Scientist: The target is a DUF493 domain-containing protein from Flavobacteriaceae: MYLLPARKRIFVENENCMSSESKSEAFYARLREQLEGDTQWPAPYLYKFIVPASNEKIAEIEAIFDRMGAEIQTRDSSKGTYTSVSIKVTMDSPDAVIEKYLQVSEVEGVISL

The starting antibody Fv, numbered sequentially along each chain, is: VH: QVQLVQSGAEVKKPGSSVKVSCKASGGTFRYSLISWVRQAPGQGLEWMGWIFPIYGMTNYAQKFQGRVIITADESSNTAYMELNSLKSEDTAVYYCAKLNFIGNFLLYLFGDENTLIWGQGTMVTVSS VL: DIVLTQTPLSLPVSLGDQASISCRSSQSVDEDDGDSGIHWYLQKPGQSPKLLIYKASNRASGVPDRFSGSGSGTDFTLKISRVEAEDLGVYFCSQLDHLLEETFGAGTKLELK

A model of the two together, with the target as the first chain:
């Protein structure tokens, strides 16, 4: 089993005047820098998502990681309202990691952990 | 700079309902998760549920399913927790807590003040 | 569903003592990325809880070096190397799962002898 990169503390900048899009760009820029500094690439990575329990939404996420040798595990909430999706996959670079977060963000109702 | 301010203390009779408000100031409300936790006098903390306002998504602890309703009003940056069919054992301080996001990315407990903020608590007393 | 058992429930100390608080989970809370899902809070009298340690061993911003967390699997420990008056209060461990559902330990009251 590959060891996944440890998630590091990501400081939220106290920039109350920034738009939500500008804050997202700044956040991903900092994440990319931390991923570049923390591990050698290619490397295993663990994605964690929460989605509404829906075969369609799970399939949308699975398709984003198609043909990458990804190991996908799902677990429904006790009421079956939500599904936790964990994806272990070897990623080529920090930019590739971030691109997947951006692609998954297009799935309505997804929460990235 | 970011604050959560909760409504004032309440005294309720058994069988009634209570609705506690939690107003967020500073930071984003739309992309946040508001969690509700209670603490009976001299007791530990008990998670009740959360709401993610942008999608209206709610998740309730099994113990409170059917009695709790958590809502959010984006126009006032306020979350609400309503607990129905009150009993004396519902006497507690009720807290809201806000988990912050950047976009849809949760700033999962990274130890920054800006990632997890607690309200001051609301005492609800249920007595006959 | 996870149960967190804290021991002791009450811990009388003198200022300057070392203190050690245990949290045991009913099942493993380890993540595949090497993190653990146990967090520690301090609640001082009349105040809301405040995060001390996240992911078993990481100090939150502004938390003094005298606090340290350790453990993995089911057994976790919070240590205070030299108790100060401001450290008195109730300590809770918690677990936040992949669906953001939270479980708390019963708490440990750190109090003067």

Colleague: All structures and binding outcomes here are computed predictions, not measurements.

Scientist: With H: and L: marking the heavy and light chains, and target residues unprefixed, could L:L99Y boost affinity?

Colleague: No, predicted binding stays level. This CDR-L3 leucine rests against I50, S77, Y82 and S84. With tyrosine the binder shifts, and the ring meets L113 instead, while L:L100 loses that contact. The starting design remains our template.

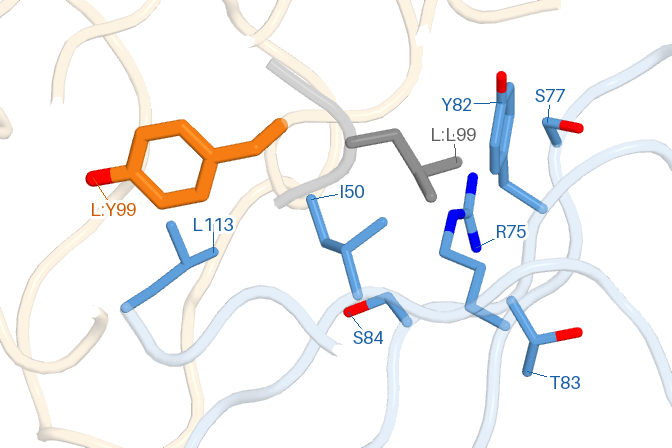
L:L99Y near I50, Y82 and L113, with the old side chain gray, the new one orange and target residues blue. Here and below, any dashes link polar atoms that lie close in one sampled model; the text goes by what most predictions agree on, which may be fewer bonds.

Scientist: Does L:H98Y leave binding intact?

Colleague: Yes, essentially untouched in the prediction. Tyrosine keeps histidine's contact with S84, reaches R75 and hydrogen-bonds to the D76 backbone. These additions bring no clear benefit, so the template stays.

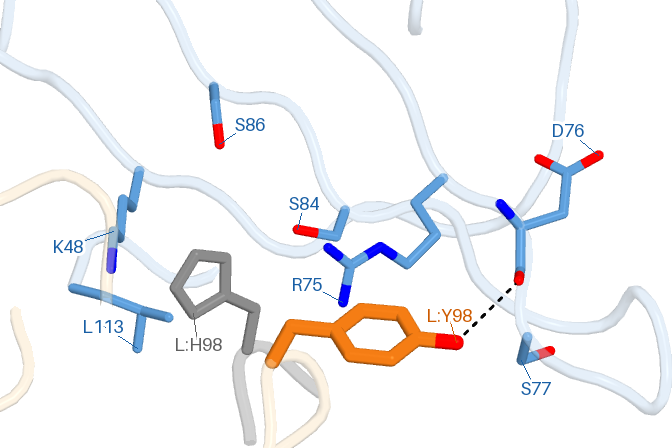
L:H98Y beside R75, D76 and S84.

Scientist: Summarise the binding consequence of H:Y55L/H:N104A.

Colleague: Unaltered predicted binding, so neither is kept. The pose shifts, and leucine in CDR-H2 touches G109 and I111 rather than E108 and G109. In CDR-H3, alanine meets Y101, giving up asparagine's hydrogen bonds to V110 and S112. New contacts elsewhere, including H:F52 with I50, may compensate.

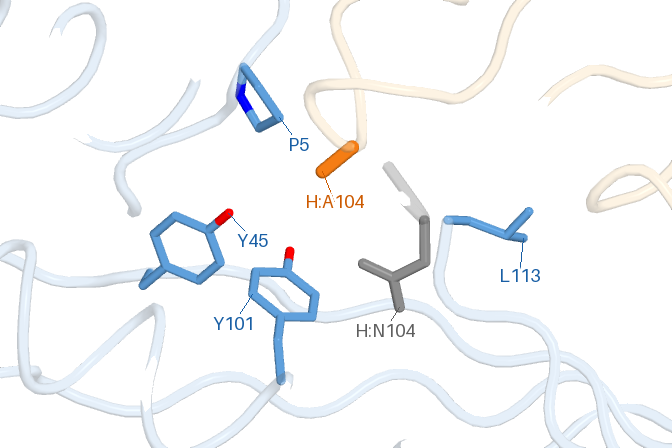
H:N104A near Y101 and L113, with the old binder overlaid on the new pose.

Scientist: Could L:S61D strengthen binding?

Colleague: No, it is expected to stay level. This CDR-L2 serine has no steady partner, whereas aspartate forms a salt bridge with R9. The pairing may only just repay the cost of shedding water. Serine stays.

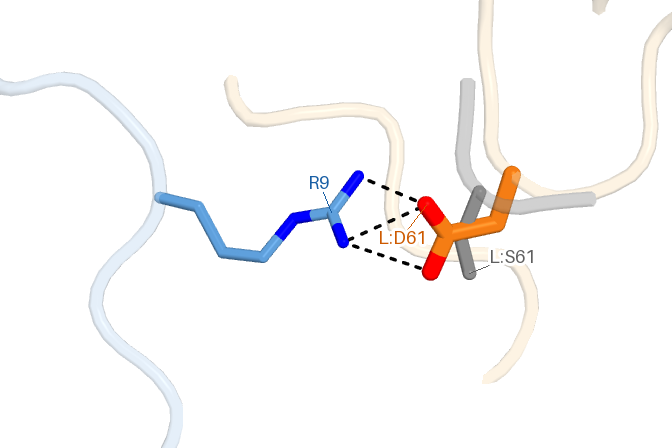
L:S61D beside R9.

Scientist: Does L:H98D preserve binding?

Colleague: Yes, and it improves predicted binding. Aspartate trades histidine's S84 contact for a salt bridge with K48, on a target strand, while H:N104 gains packing against V110. Since tyrosine made no difference here, matching the lysine's charge is the likely benefit. This mutant becomes the template.

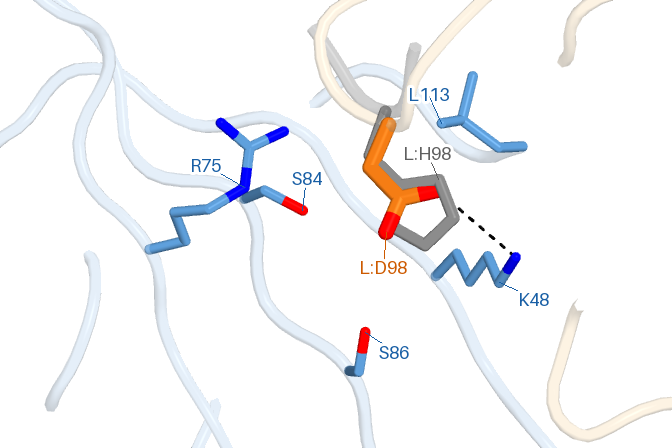
L:H98D near K48, R75 and S84.

Scientist: How would you sum up H:Y55R/H:Y108F?

Colleague: Modelled binding is unchanged. Arginine only grazes G109 and V110, where tyrosine lay against E108 and G109, and H:N104 loses its hydrogen bond to V110. Neither ring at H:108 in CDR-H3 steadily engages the target. We keep the template.

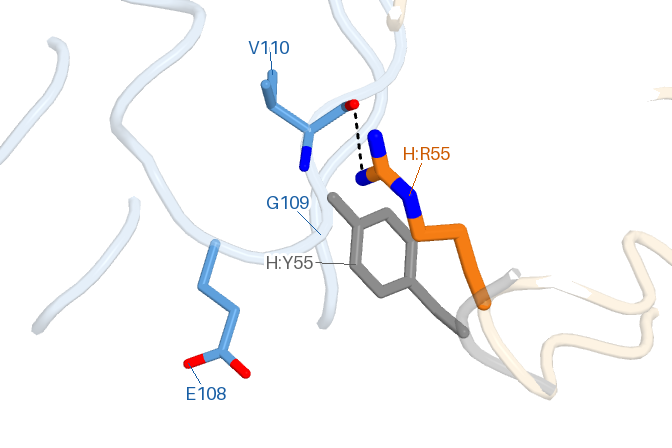
H:Y55R beside E108, G109 and V110.

Scientist: Could H:F105W raise affinity?

Colleague: No, it is predicted to reduce binding. Tryptophan retains this CDR-H3 position's contacts with F27, Y28, Y101 and S112, adding L113 and a hydrogen bond to Y28. However, the H:N104 bond to V110 goes, H:L107 leaves F27, L:L99 leaves I50, and L:K55 approaches the similarly charged R7. The larger ring may unsettle the surrounding fit, so it is dropped.

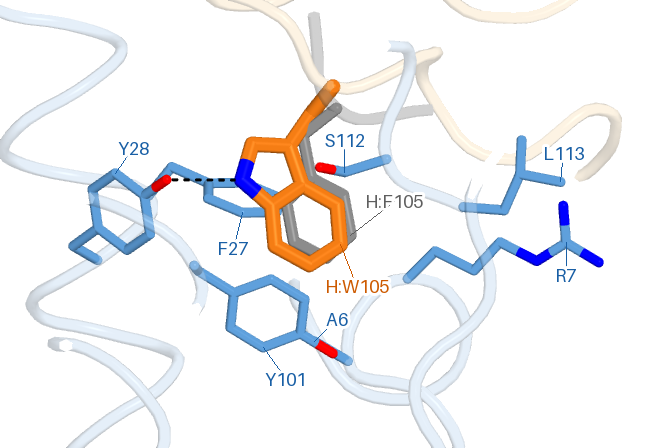
H:F105W among F27, Y28, Y101 and L113.

Scientist: Does binding survive L:E31D?

Colleague: Yes, computed binding is about the same. Either acid in CDR-L1 pairs with K48, suggesting that the exact length matters little. The template keeps glutamate.

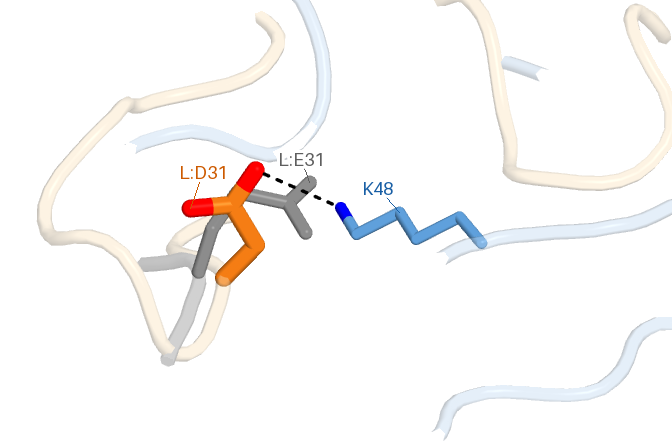
L:E31D beside K48.

Scientist: Summarise the effect of L:L99H.

Colleague: Unaltered binding is predicted. Histidine leaves I50 but hydrogen-bonds to the backbone of R75, S77 and S84, and to the S84 side chain. Meanwhile, L:D97 loses its salt bridge to R75 and L:L100 its contact with L113. Gains and losses may cancel, and leucine stays.

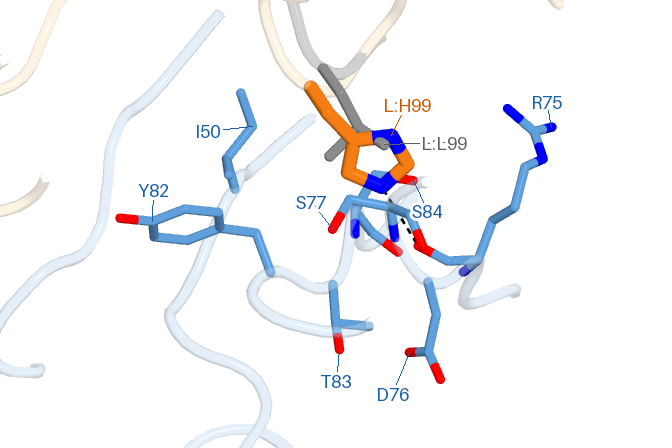
L:L99H near R75, S77, Y82 and S84.

Scientist: Could H:N59I boost binding?

Colleague: Yes, predicted binding improves. Both side chains sit against Y82 from CDR-H2, and H:W50 actually loses its contact there. A branched hydrocarbon plausibly suits the aromatic ring better than a polar amide does. The substitution joins the template.

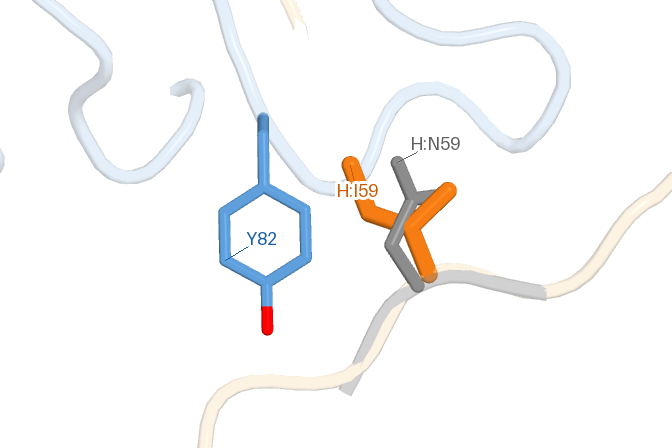
H:N59I beside Y82.

Scientist: On this template, does L:L99Y leave binding intact?

Colleague: No, it severely impairs predicted binding. Tyrosine gives up leucine's I50 contact, lies along Y82, T83 and S84, and hydrogen-bonds to the backbone of R75, D76 and S77. But the salt bridges from L:E31 to K48 and L:D97 to R75 both break, which may outweigh those gains. The template stands.

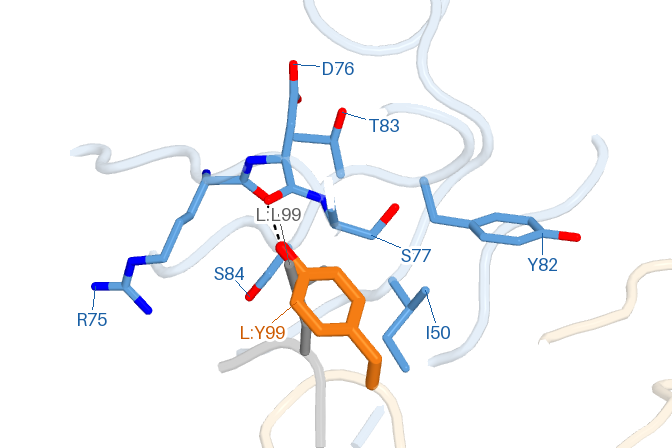
L:L99Y among I50, R75, D76, S77 and Y82.

Scientist: What is the consequence of H:F105I/H:D112E?

Colleague: Enhanced binding in the model. Isoleucine releases S112 but holds the helical residues F27, Y28 and Y101. Also in CDR-H3, glutamate reaches F27 and forms a salt bridge with R30, where the shorter aspartate had no stable contact. H:F110 gains F27, Y101 and L113 too. Either substitution could be responsible, and both are carried forward.

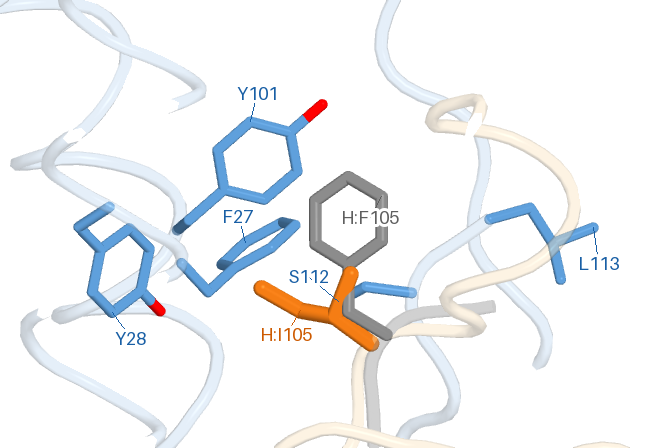
H:F105I among F27, Y28 and Y101.

Scientist: Could H:F52Y/H:F110R/L:L99Y increase affinity?

Colleague: Yes, binding is predicted to strengthen, making this the template. H:Y52 in CDR-H2 keeps phenylalanine's contact with I111. H:R110 stays against F27 but exchanges packing with L31, Y101 and L113 for a hydrogen bond to the L113 backbone. L:Y99 again trades I50 for backbone bonds to R75, D76 and S77. The L:D97 bridge breaks as before, but the one from L:E31 to K48 survives. That might help explain the different outcome, though no substitution can be credited alone.

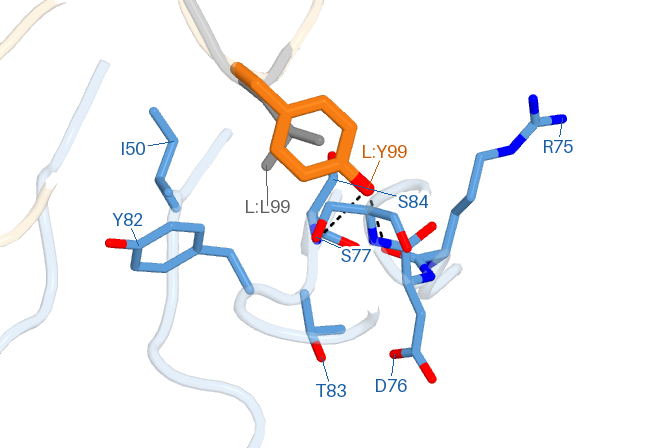
L:L99Y beside R75, D76, S77 and Y82.

Scientist: Does H:N104W/L:L100W preserve binding?

Colleague: No, modelled binding falls sharply. H:W104 has no lasting contact, forfeiting asparagine's hold on S105, V110 and S112. L:W100 merely brushes L113, where leucine nestled against both I50 and L113. The binder shifts, pulling H:I102 off K23 and S24, and H:I105 off Y28. Because the earlier mutant containing H:N104A lost the same hydrogen bonds without harm, excess bulk at one or both sites seems the likelier cause. Neither is kept.

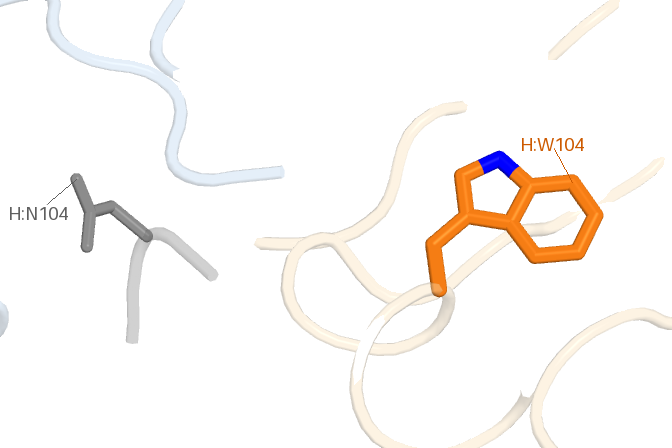
H:N104W with the old binder overlaid on the new pose and no target residue near enough to draw.

Scientist: Which design is best overall?

Colleague: The one carrying H:F52Y/H:N59I/H:F105I/H:F110R/H:D112E/L:H98D/L:L99Y. It has a confidently modelled interface and is predicted to bind far better than the start: VH: QVQLVQSGAEVKKPGSSVKVSCKASGGTFRYSLISWVRQAPGQGLEWMGWIYPIYGMTIYAQKFQGRVIITADESSNTAYMELNSLKSEDTAVYYCAKLNFIGNILLYLRGEENTLIWGQGTMVTVSS VL: DIVLTQTPLSLPVSLGDQASISCRSSQSVDEDDGDSGIHWYLQKPGQSPKLLIYKASNRASGVPDRFSGSGSGTDFTLKISRVEAEDLGVYFCSQLDDYLEETFGAGTKLELK

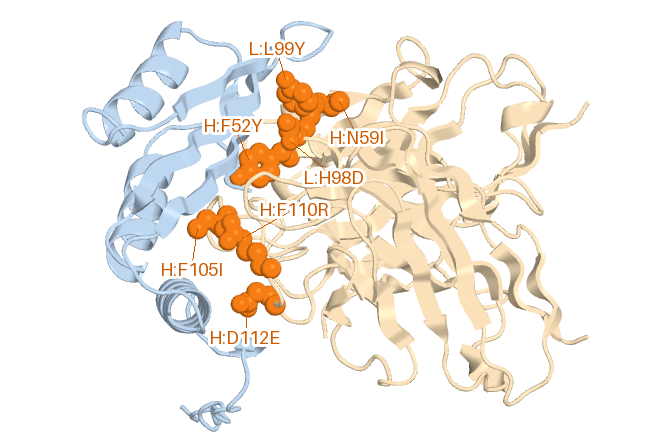
The final complex, with the target pale blue, the binder pale orange and side chains changed from the start as orange spheres.

Scientist: What does this target want from a binder?

Colleague: The predictions favor hydrophobic side chains of moderate size against its aromatics: H:I59 on Y82, H:I102 and H:L107 on F27, and H:I105 among F27, Y28 and Y101. They also favor acids facing K48, at L:98 and L:31, and possibly facing R30, at H:112. In the best design, H:N104 and H:L106 pair with the S112 backbone, H:R110 bonds to the L113 backbone, aromatics at H:52 and H:101 cover I111, and L:L100 spans I50 and L113.

They disfavor tryptophan at H:105, or at H:104 and L:100 together. Tyrosine at L:99 depends on the rest of the binder, and extra hydrogen bonds there are no assurance of better predicted binding when existing salt bridges are lost.